# Editing an antibody Fv against a Nudix hydrolase

The target is a Nudix hydrolase domain-containing protein from the Parcubacteria group.

Target sequence (residues named without a prefix): MPNYEKFMISQVGVWVKDGKVLILEDASKPGLYVIPGGRIDEQEEAEVAFARELKEEIGMDVFEKGEHLMTYPWYAGERKVPYCAVAYRITSDHADIQLSFEHLQYKWITQEEINDYNYIWPCTAEMLRKGFERKEI

Starting Fv (heavy chain H:, light chain L:, each numbered sequentially): VH: QVQLVQSEAEVKKPGSSVKVSCKASGGTFSSYAYSWVRQAPGQGLEWMGGIIPFADLTNYAQKFQGRVTITADKSTSTAYMELSSLRSEDTAVYYCARGMPRSHYPDEGILAYWGQGTLVTVSS VL: DIQMTQSPSSLSASVGDRVTITCRASQSINFYLNWYQQKPGKAPKLLIYAARQLQSGVPSRFSGSGSGTDFTLTISSLQPEDFATYYCQQDYTDTPTFGQGTKVEIK

Computed backbone of the complex, before any changes:
């Protein structure tokens, strides 16, 4: 039998609004930033997980999930944990960002500011840049 | 709500092995790190090792390398620690602990949830 | 392994006192320092993570400070329920280590 690699899957929502994208500062790794989202739990459907994480992390009840931006598998940390991040564009009229204790603050940053911040994942800066790209018809 | 329920206290003879269980409930199991920490009577806390069940990734403290085996059964949401070649100094309370819930990376060594502990007594 | 050294090993204080416990790492561990409280016969309880972050449900009289090698846990006004042993622990590496503990006794 082939041995297939098993990945922990996280989904993140790249939310560009008024020329800026939303990032969150991690509470357990101060100074490092993430895109809102999180892991798919055991036996959880991907759409349900995505909505749950956005509600938990930023209080977002209503959003539109747009196109897929990026899929990035890697071996994370010293233990080389198989991890895979999937980024989607999101849009929303949601105004009131309510953080959980997982995050210290949020920031709306411009495309030019992406390299001014440090991120937990190796793929986050590229995912953010893809959020500023226009999809061709 | 996360709960970690450990197996009952055991009395063992020197040279034997013990296997302590830690059943998790109230959340997901496979994607968090589970650690084992022991405490001899009147002594401090000593990390023994841990596992990330979904990938079966283990790590052990050097002191216990070769004597400890940590496993997990995803179907029953249970982590196990087996310590072999028991000696009297292995008499301790053995705790399991789960890492902090994090949305963006595998849990590490912030031990947010603890089992009630399992006393293992090694005597002849 | 990274050695964690706590000071003092024990102390006695009165209700209402400000209590300070220190923890020193044998090498820099940045902010990867956690504090636990343990009462007799009970499992440890997480108080502080990432040196300074208060765990949910922990009273605000507890605070943490420090980075690098020197860290402090402070109880601003000691309460009767704070009688316990306190441990620091690094998680900078994948092999966490604990300090030896500090026992806080109420006079």
């Amino acid at each position: 039998m082939p041995n297939y690699e098993k990945f922990m899957i996280s989904q993140v929502g790249v939310w560009v609004k008024d020329g800026k994208v939303l990032i969150l500062e991690d509470a357990s790794k101060p100074g490092l930033y993430v895109i809102p989202g999180g892991r798919i739990d055991e036996q959880e459907e991907a759409e349900v997980a995505f909505a749950r994480e956005l509600k938990e992390e930023i209080g977002m009840d209503v959003f539109e999930k747009g196109e897929h931006l990026m899929t990035y598998p890697w071996y994370a940390g010293e233990r080389k944990v198989p991890y895979c991040a999937v980024a989607y564009r999101i849009t929303s009229d949601h105004a009131d960002i309510q953080l959980s204790f997982e995050h210290l603050q949020y920031k709306w940053i411009t495309q030019e500011e992406i390299n001014d911040y440090n991120y937990i994942w190796p793929c986050t800066a590229e995912m953010l840049r893809k959020g500023f790209e226009r999809k061709e018809i | 709500q996360v709960q970690l329920v450990q197996s009952e206290a055991e009395v063992k003879k020197p040279g034997s092995s013990v296997k302590v269980s830690c059943k998790a409930s109230g959340g997901t199991f496979s994607s968090y790190a589970y650690s084992w920490v022991r405490q001899a009577p009147g002594q401090g806390l000593e990390w023994m090792g841990g596992i990330i069940p979904f990938a079966d990734l283990t790590n052990y403290a050097q002191k216990f390398q070769g004597r400890v085996t940590i496993t997990a059964d995803k179907s029953t949401s249970t982590a196990y620690m087996e310590l072999s070649s028991l000696r009297s100094e292995d008499t301790a309370v053995y705790y399991c602990a789960r890492g902090m819930p994090r949305s963006h990376y595998p849990d590490e060594g912030i031990l947010a949830y603890w089992g009630q502990g399992t006393l293992v007594t090694v005597s002849s | 392994d990274i050695q964690m050294t706590q000071s003092p090993s024990s102390l006695s204080a009165s209700v209402g006192d400000r209590v300070t416990i220190t923890c020193r790492a044998s090498q820099s561990i940045n902010f990867y320092l956690n504090w636990y409280q343990q009462k007799p016969g009970k499992a440890p309880k997480l108080l502080i993570y990432a040196a300074r972050q208060l765990q949910s449900g922990v009273p605000s009289r507890f605070s943490g400070s420090g980075s690098g090698t020197d860290f402090t846990l402070t109880i601003s006004s000691l309460q009767p329920e704070d009688f316990a042993t306190y441990y620091c622990q690094q998680d900078y590496t994948d092999t966490p280590t604990f300090g030896q503990g500090t026992k806080v006794e109420i006079k």

None of these binders was made or assayed; all structures and outcomes are computed.

## H:F54P + H:L57V + L:Y49P

In CDR-H2, H:Phe54 lies against Lys6, Phe7 and Met8, and H:Leu57 against Val81, while framework L:Tyr49 meets Ser28. What if both aromatics become proline and the leucine becomes valine?

Prediction: Predicted binding is much weaker, so the starting design remains the baseline. The mutant cannot be placed reliably on the target. The prolines may remove useful surface or distort the backbone.

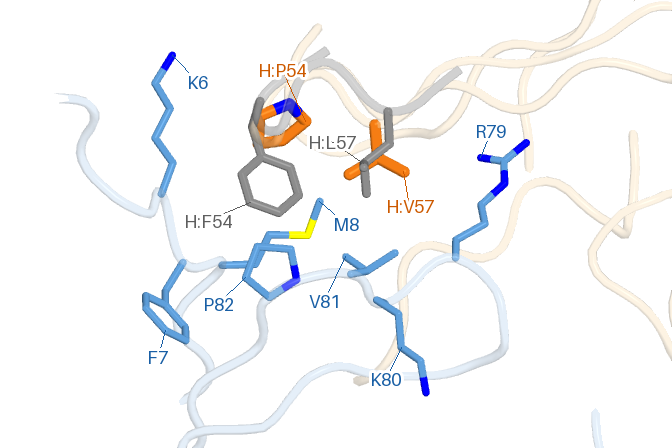
H:F54P + H:L57V near Lys6, Phe7, Met8 and Val81, with old side chains gray, new ones orange and target residues blue. Dashes in these pictures mark polar contacts in a single prediction; a bond that most other predictions lack is treated as absent in the text.

## H:F29Y + H:P101N + H:H104S

H:Phe29 grazes Glu42, and H:Pro101 grazes Glu102. In CDR-H3, H:His104 nestles against Val34 and hydrogen-bonds with Gly37, Glu57 and Trp121. What follows from replacing all three?

Prediction: The set is predicted to be harmless, and the baseline stays. H:Asn101 bonds to Arg39, while H:Ser104 meets Ile120 and bonds through its backbone to Tyr83. These contacts may offset the loss of the histidine's contacts and of H:Ser103's bonds to Glu53, Glu57 and Glu102.

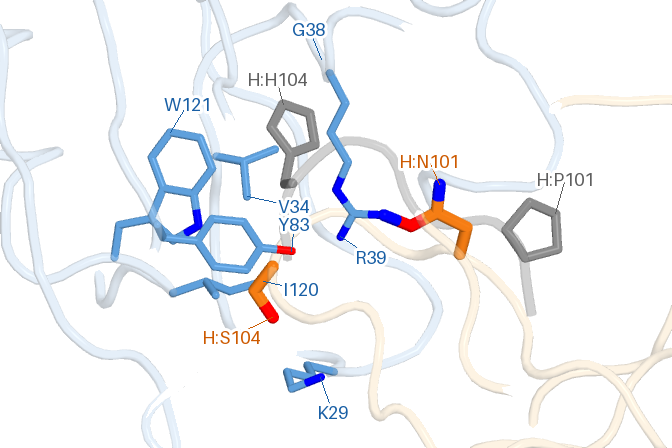
H:P101N + H:H104S with Val34, Arg39, Tyr83 and Trp121.

## H:F54Y + H:S103T + H:Y105F

H:Phe54 covers Lys6 through Met8. In CDR-H3, H:Ser103 hydrogen-bonds to Ser10, Arg39, Glu53, Glu57 and Glu102, and H:Tyr105 to Asp26 and Ser28. How do close chemical relatives fare?

Prediction: They are predicted to diminish binding greatly and are dropped. H:Tyr54 bonds to Phe7's backbone, but H:Thr103 trades the serine's network for a backbone bond to Tyr83, and H:Phe105 only rests on Lys29 and Ile120. The lost polar contacts are a plausible cause.

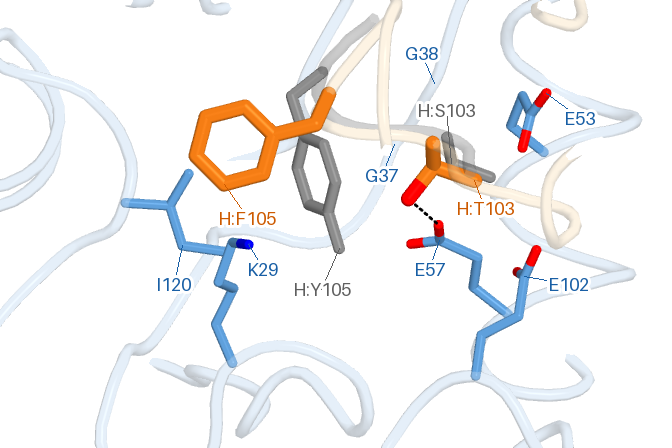
H:S103T + H:Y105F with Lys29, Glu53, Glu57, Glu102 and Ile120.

## H:F54D + H:Y105E + L:Y32F

H:Phe54 sits on Lys6 through Met8, H:Tyr105 lies against Asp26, Lys29 and Ile120, and L:Tyr32 in CDR-L1 skims Ser28 and Lys29. What if the first two turn acidic and the third loses its hydroxyl?

Prediction: The baseline holds, as predicted binding is far weaker. No dependable arrangement emerges, though losing aromatic surface and bringing a carboxylate near Asp26 could both hurt.

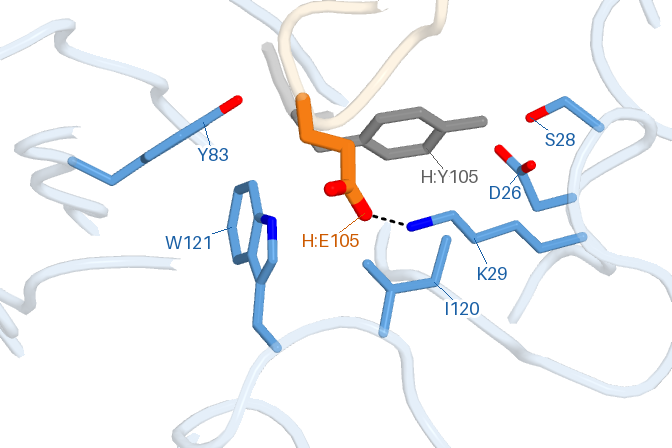
H:Y105E with Asp26, Ser28, Lys29 and Ile120.

## H:A55N + H:D107E + L:T93S

H:Ala55 in CDR-H2 rests on Pro82, H:Asp107 in CDR-H3 has no lasting target contact, and L:Thr93 in CDR-L3 brushes Glu78. What do these edits bring?

Prediction: Predicted binding is stronger, and this mutant becomes the baseline. H:Asn55 grazes Lys6 and Pro82, H:Glu107 grazes Ser28 and Lys29, and L:Ser93 finds no stable partner. Elsewhere, H:Leu57 and L:Asp94 settle against Arg79, so the benefit may be indirect. No single edit can be credited.

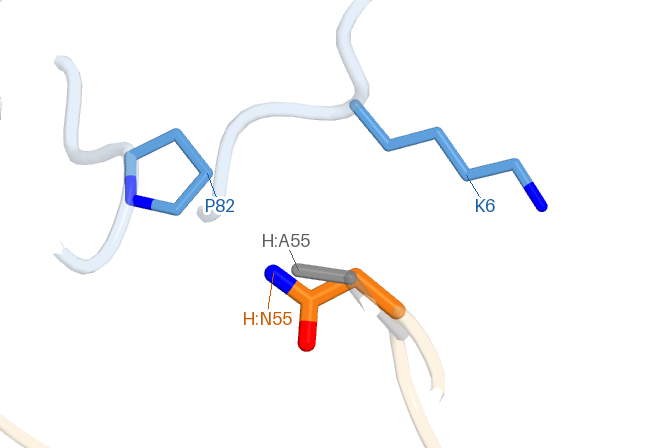
H:A55N beside Lys6 and Pro82.

## H:E108L

H:Glu108 in CDR-H3 forms a salt bridge with Arg79. What happens with leucine there?

Prediction: The edit is predicted to be very harmful and is discarded. Leucine still touches Arg79 but cannot pair with its charge, and H:Leu57 loses its backbone bond to that arginine. The salt bridge probably helps seat the loops.

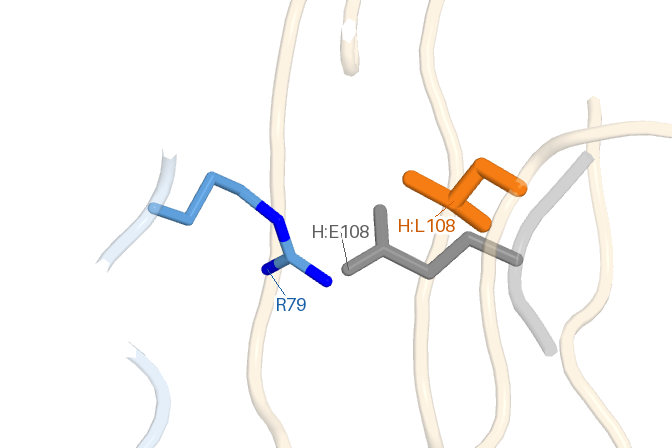
H:E108L beside Arg79.

## H:Y32E

H:Tyr32 in CDR-H1 makes only glancing contact with Arg39. How does glutamate compare?

Prediction: It is predicted to boost binding and joins the baseline. H:Glu32 forms a salt bridge with Arg39, which likely suits this positive site better than a loosely placed ring. H:His104 gains a bond to Ile35's backbone but loses its bond to Trp121.

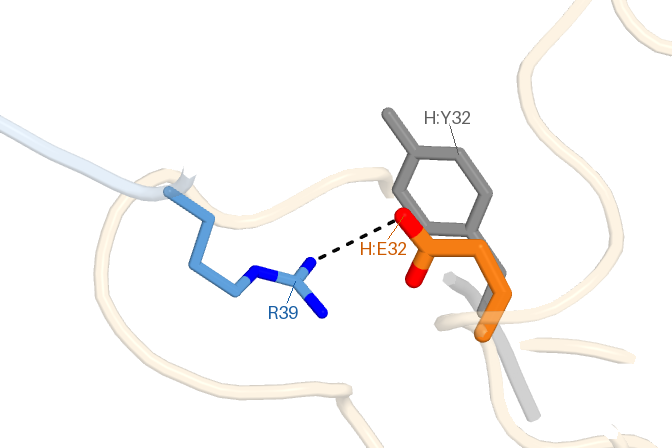
H:Y32E beside Arg39.

## H:P106I

H:Pro106 in CDR-H3 leans on Met8 and Tyr83. What does isoleucine do here?

Prediction: The edit is predicted to be helpful and is carried forward. H:Ile106 stays against Met8 and makes a backbone hydrogen bond to Tyr83, while H:His104 regains its Trp121 bond. Unlike proline, isoleucine has an amide hydrogen and a freer backbone, which may improve the loop's fit.

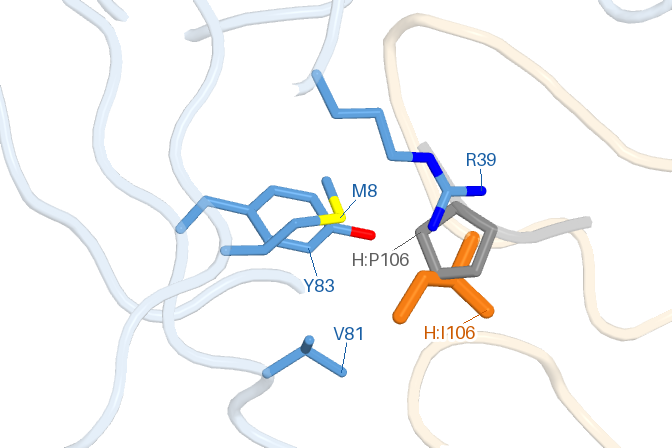
H:P106I with Met8, Arg39, Val81 and Tyr83.

## H:Y105K

H:Tyr105 now hydrogen-bonds to Asp26 and, through its backbone, Arg39, while lying against Lys29 and Ile120. What if it becomes lysine?

Prediction: Predicted binding is much weaker, so tyrosine stays. H:Lys105 touches Tyr83 and Lys29 but makes no bond to Asp26. Repulsion from Lys29 probably compounds the loss of the ring and hydroxyl.

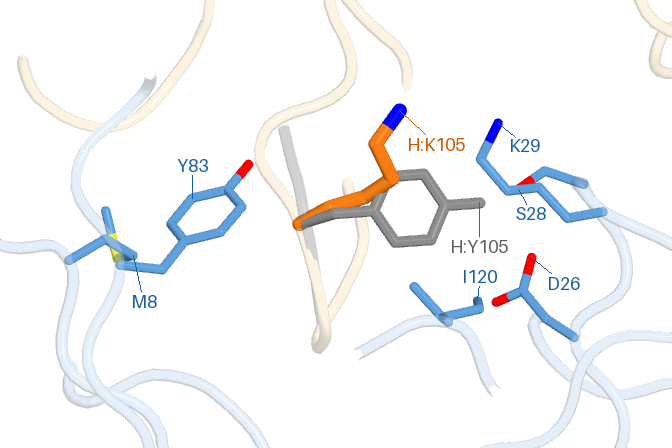
H:Y105K with Asp26, Lys29, Tyr83 and Ile120.

## H:S31I

H:Ser31 in CDR-H1 bonds to Arg39 through its backbone. What does a hydrophobic side chain change?

Prediction: Predicted binding is about the same, and the edit is not kept. Isoleucine preserves the bond, presumably because it needs only the backbone. Added contact with Met8 and Arg39 brings no evident benefit.

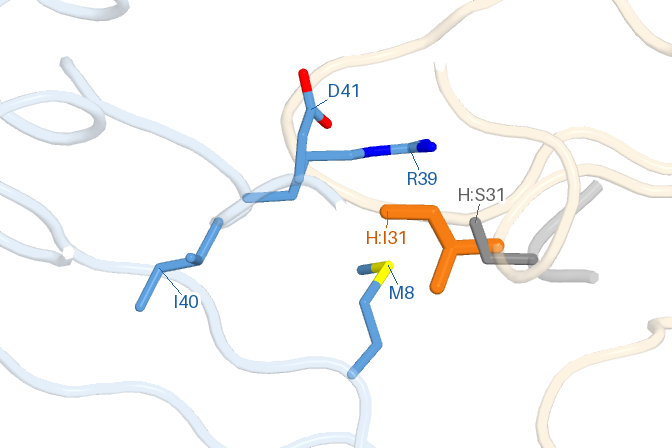
H:S31I with Met8, Arg39, Ile40 and Asp41.

## L:A50L

L:Ala50 in CDR-L2 sits against Ser28 and Pro30. How does the larger leucine fare?

Prediction: It is predicted to diminish binding sharply, leaving the baseline in place. L:Leu50 touches Ala27 and Ser28 but leaves Pro30, and L:Tyr49 loses Ser28. The extra bulk may crowd this target loop.

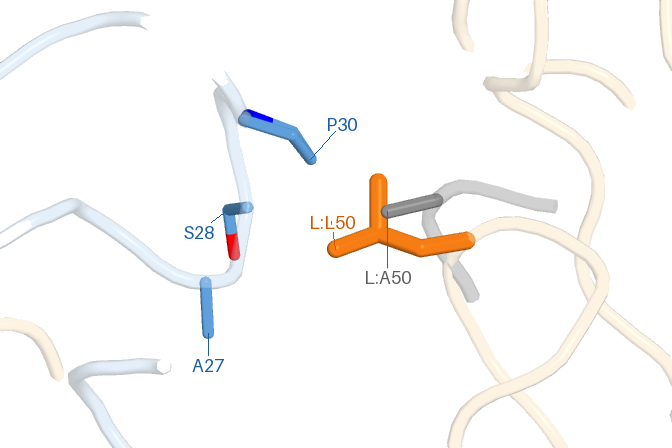
L:A50L with Ala27, Ser28 and Pro30.

## H:S30F

H:Ser30 in CDR-H1 now just brushes Glu42. What about phenylalanine?

Prediction: The swap is predicted to be harmless but no improvement, so serine stays. The ring only skims Lys6 and Glu42, suggesting a position at the rim of the interface.

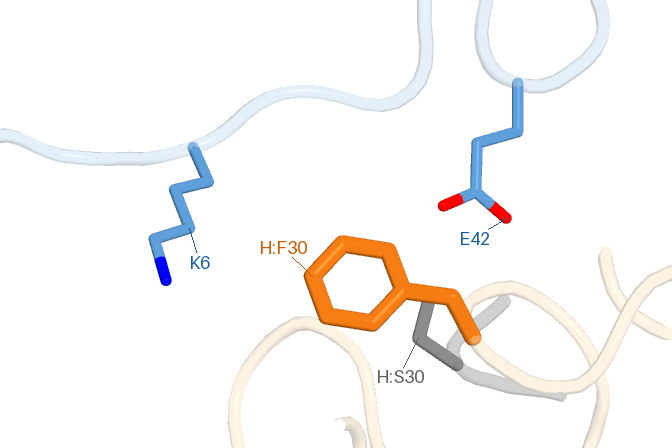
H:S30F near Lys6 and Glu42.

## H:I52Y + H:Y105N + H:E107L

H:Ile52 in CDR-H2 contacts Arg79, H:Tyr105 engages Asp26, Lys29, Arg39 and Ile120, and H:Glu107 grazes Ser28. What comes of changing them together?

Prediction: The combination is predicted to be very harmful and is set aside. H:Tyr52 meets Met8 and Val81, H:Asn105 bonds to Asp26 and Ser28, and H:Leu107 has no lasting contact. The H:Glu32 salt bridge to Arg39 disappears, which may contribute, but no edit can be singled out.

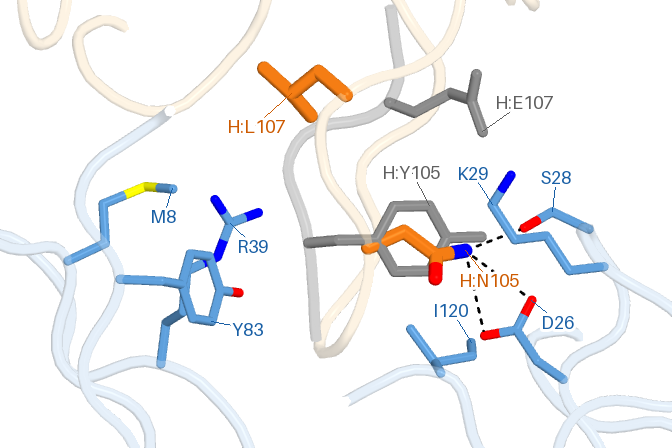
H:Y105N + H:E107L with Asp26, Ser28, Lys29 and Arg39.

## L:Y49W

Framework residue L:Tyr49 lies along Ala27 and Ser28. What does a larger ring do?

Prediction: Predicted binding is essentially unchanged, and the baseline stands. Tryptophan keeps those contacts and reaches Phe101, while H:Arg102 gains salt bridges to Asp26 and Glu102. Losses may cancel these gains: L:Ala50 leaves Pro30, and H:Tyr105 no longer bonds to Arg39.

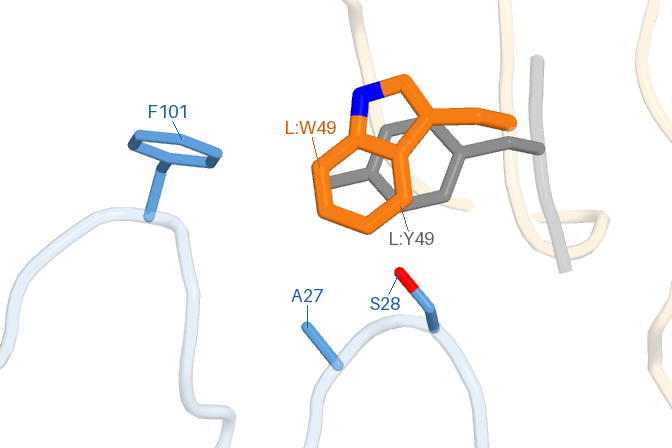
L:Y49W with Ala27, Ser28 and Phe101.

## H:N55A + H:I106P + L:Q53N

In the baseline, H:Asn55 hydrogen-bonds to Glu5, H:Ile106 engages Met8 and Tyr83, and L:Gln53 in CDR-L2 skims Ala27 and Leu104. What if the first two revert and the third shortens?

Prediction: Predicted binding is weaker, and the mutant is dropped. L:Asn53 bonds to Ala27's backbone, but H:Ala55 loses Glu5, and H:Pro106 touches Tyr83 without bonding to it. Those losses probably outweigh the gain.

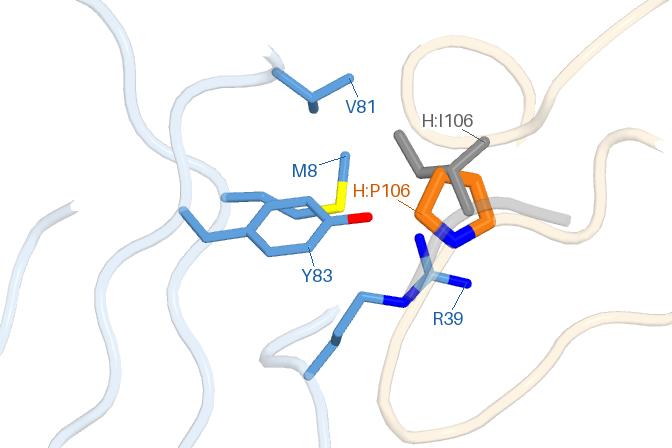
H:I106P with Met8, Arg39, Val81 and Tyr83.

## What does this target want from a binder?

The best design carries H:Y32E + H:A55N + H:P106I + H:D107E + L:T93S, and its predicted binding is much stronger than the starting design's.

Its sequence: VH: QVQLVQSEAEVKKPGSSVKVSCKASGGTFSSEAYSWVRQAPGQGLEWMGGIIPFNDLTNYAQKFQGRVTITADKSTSTAYMELSSLRSEDTAVYYCARGMPRSHYIEEGILAYWGQGTLVTVSS VL: DIQMTQSPSSLSASVGDRVTITCRASQSINFYLNWYQQKPGKAPKLLIYAARQLQSGVPSRFSGSGSGTDFTLTISSLQPEDFATYYCQQDYSDTPTFGQGTKVEIK

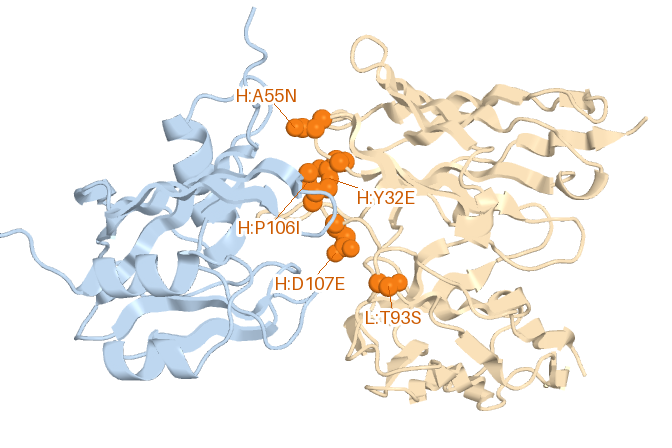
The final complex, with the target pale blue, the binder pale orange and side chains that differ from the start as orange spheres.

The predictions favor an interface centered on CDR-H3. Small, polar H:Ser103 reaches Glu53, Glu57 and Glu102, while H:Tyr105 offers a hydrogen bond to Asp26 and a ring to Lys29 and Ile120. Every mutant replacing that tyrosine fares far worse, although only lysine is tried alone. H:His104 is well connected but appears replaceable alongside other edits, and isoleucine is preferred to proline at H:106.

They also favor glutamates facing the target's arginines, H:Glu32 at Arg39 and H:Glu108 at Arg79, each supported by a single edit. The case for aromatic H:Phe54 near Phe7 and polar H:Asn55 near Glu5 rests on combined edits only.

The predictions argue against positive charge at H:105 beside Lys29, a hydrophobic replacement for H:Glu108, and bulk in place of L:Ala50. The larger side chains tried at H:30, H:31 and L:49 are tolerated but add no predicted binding strength.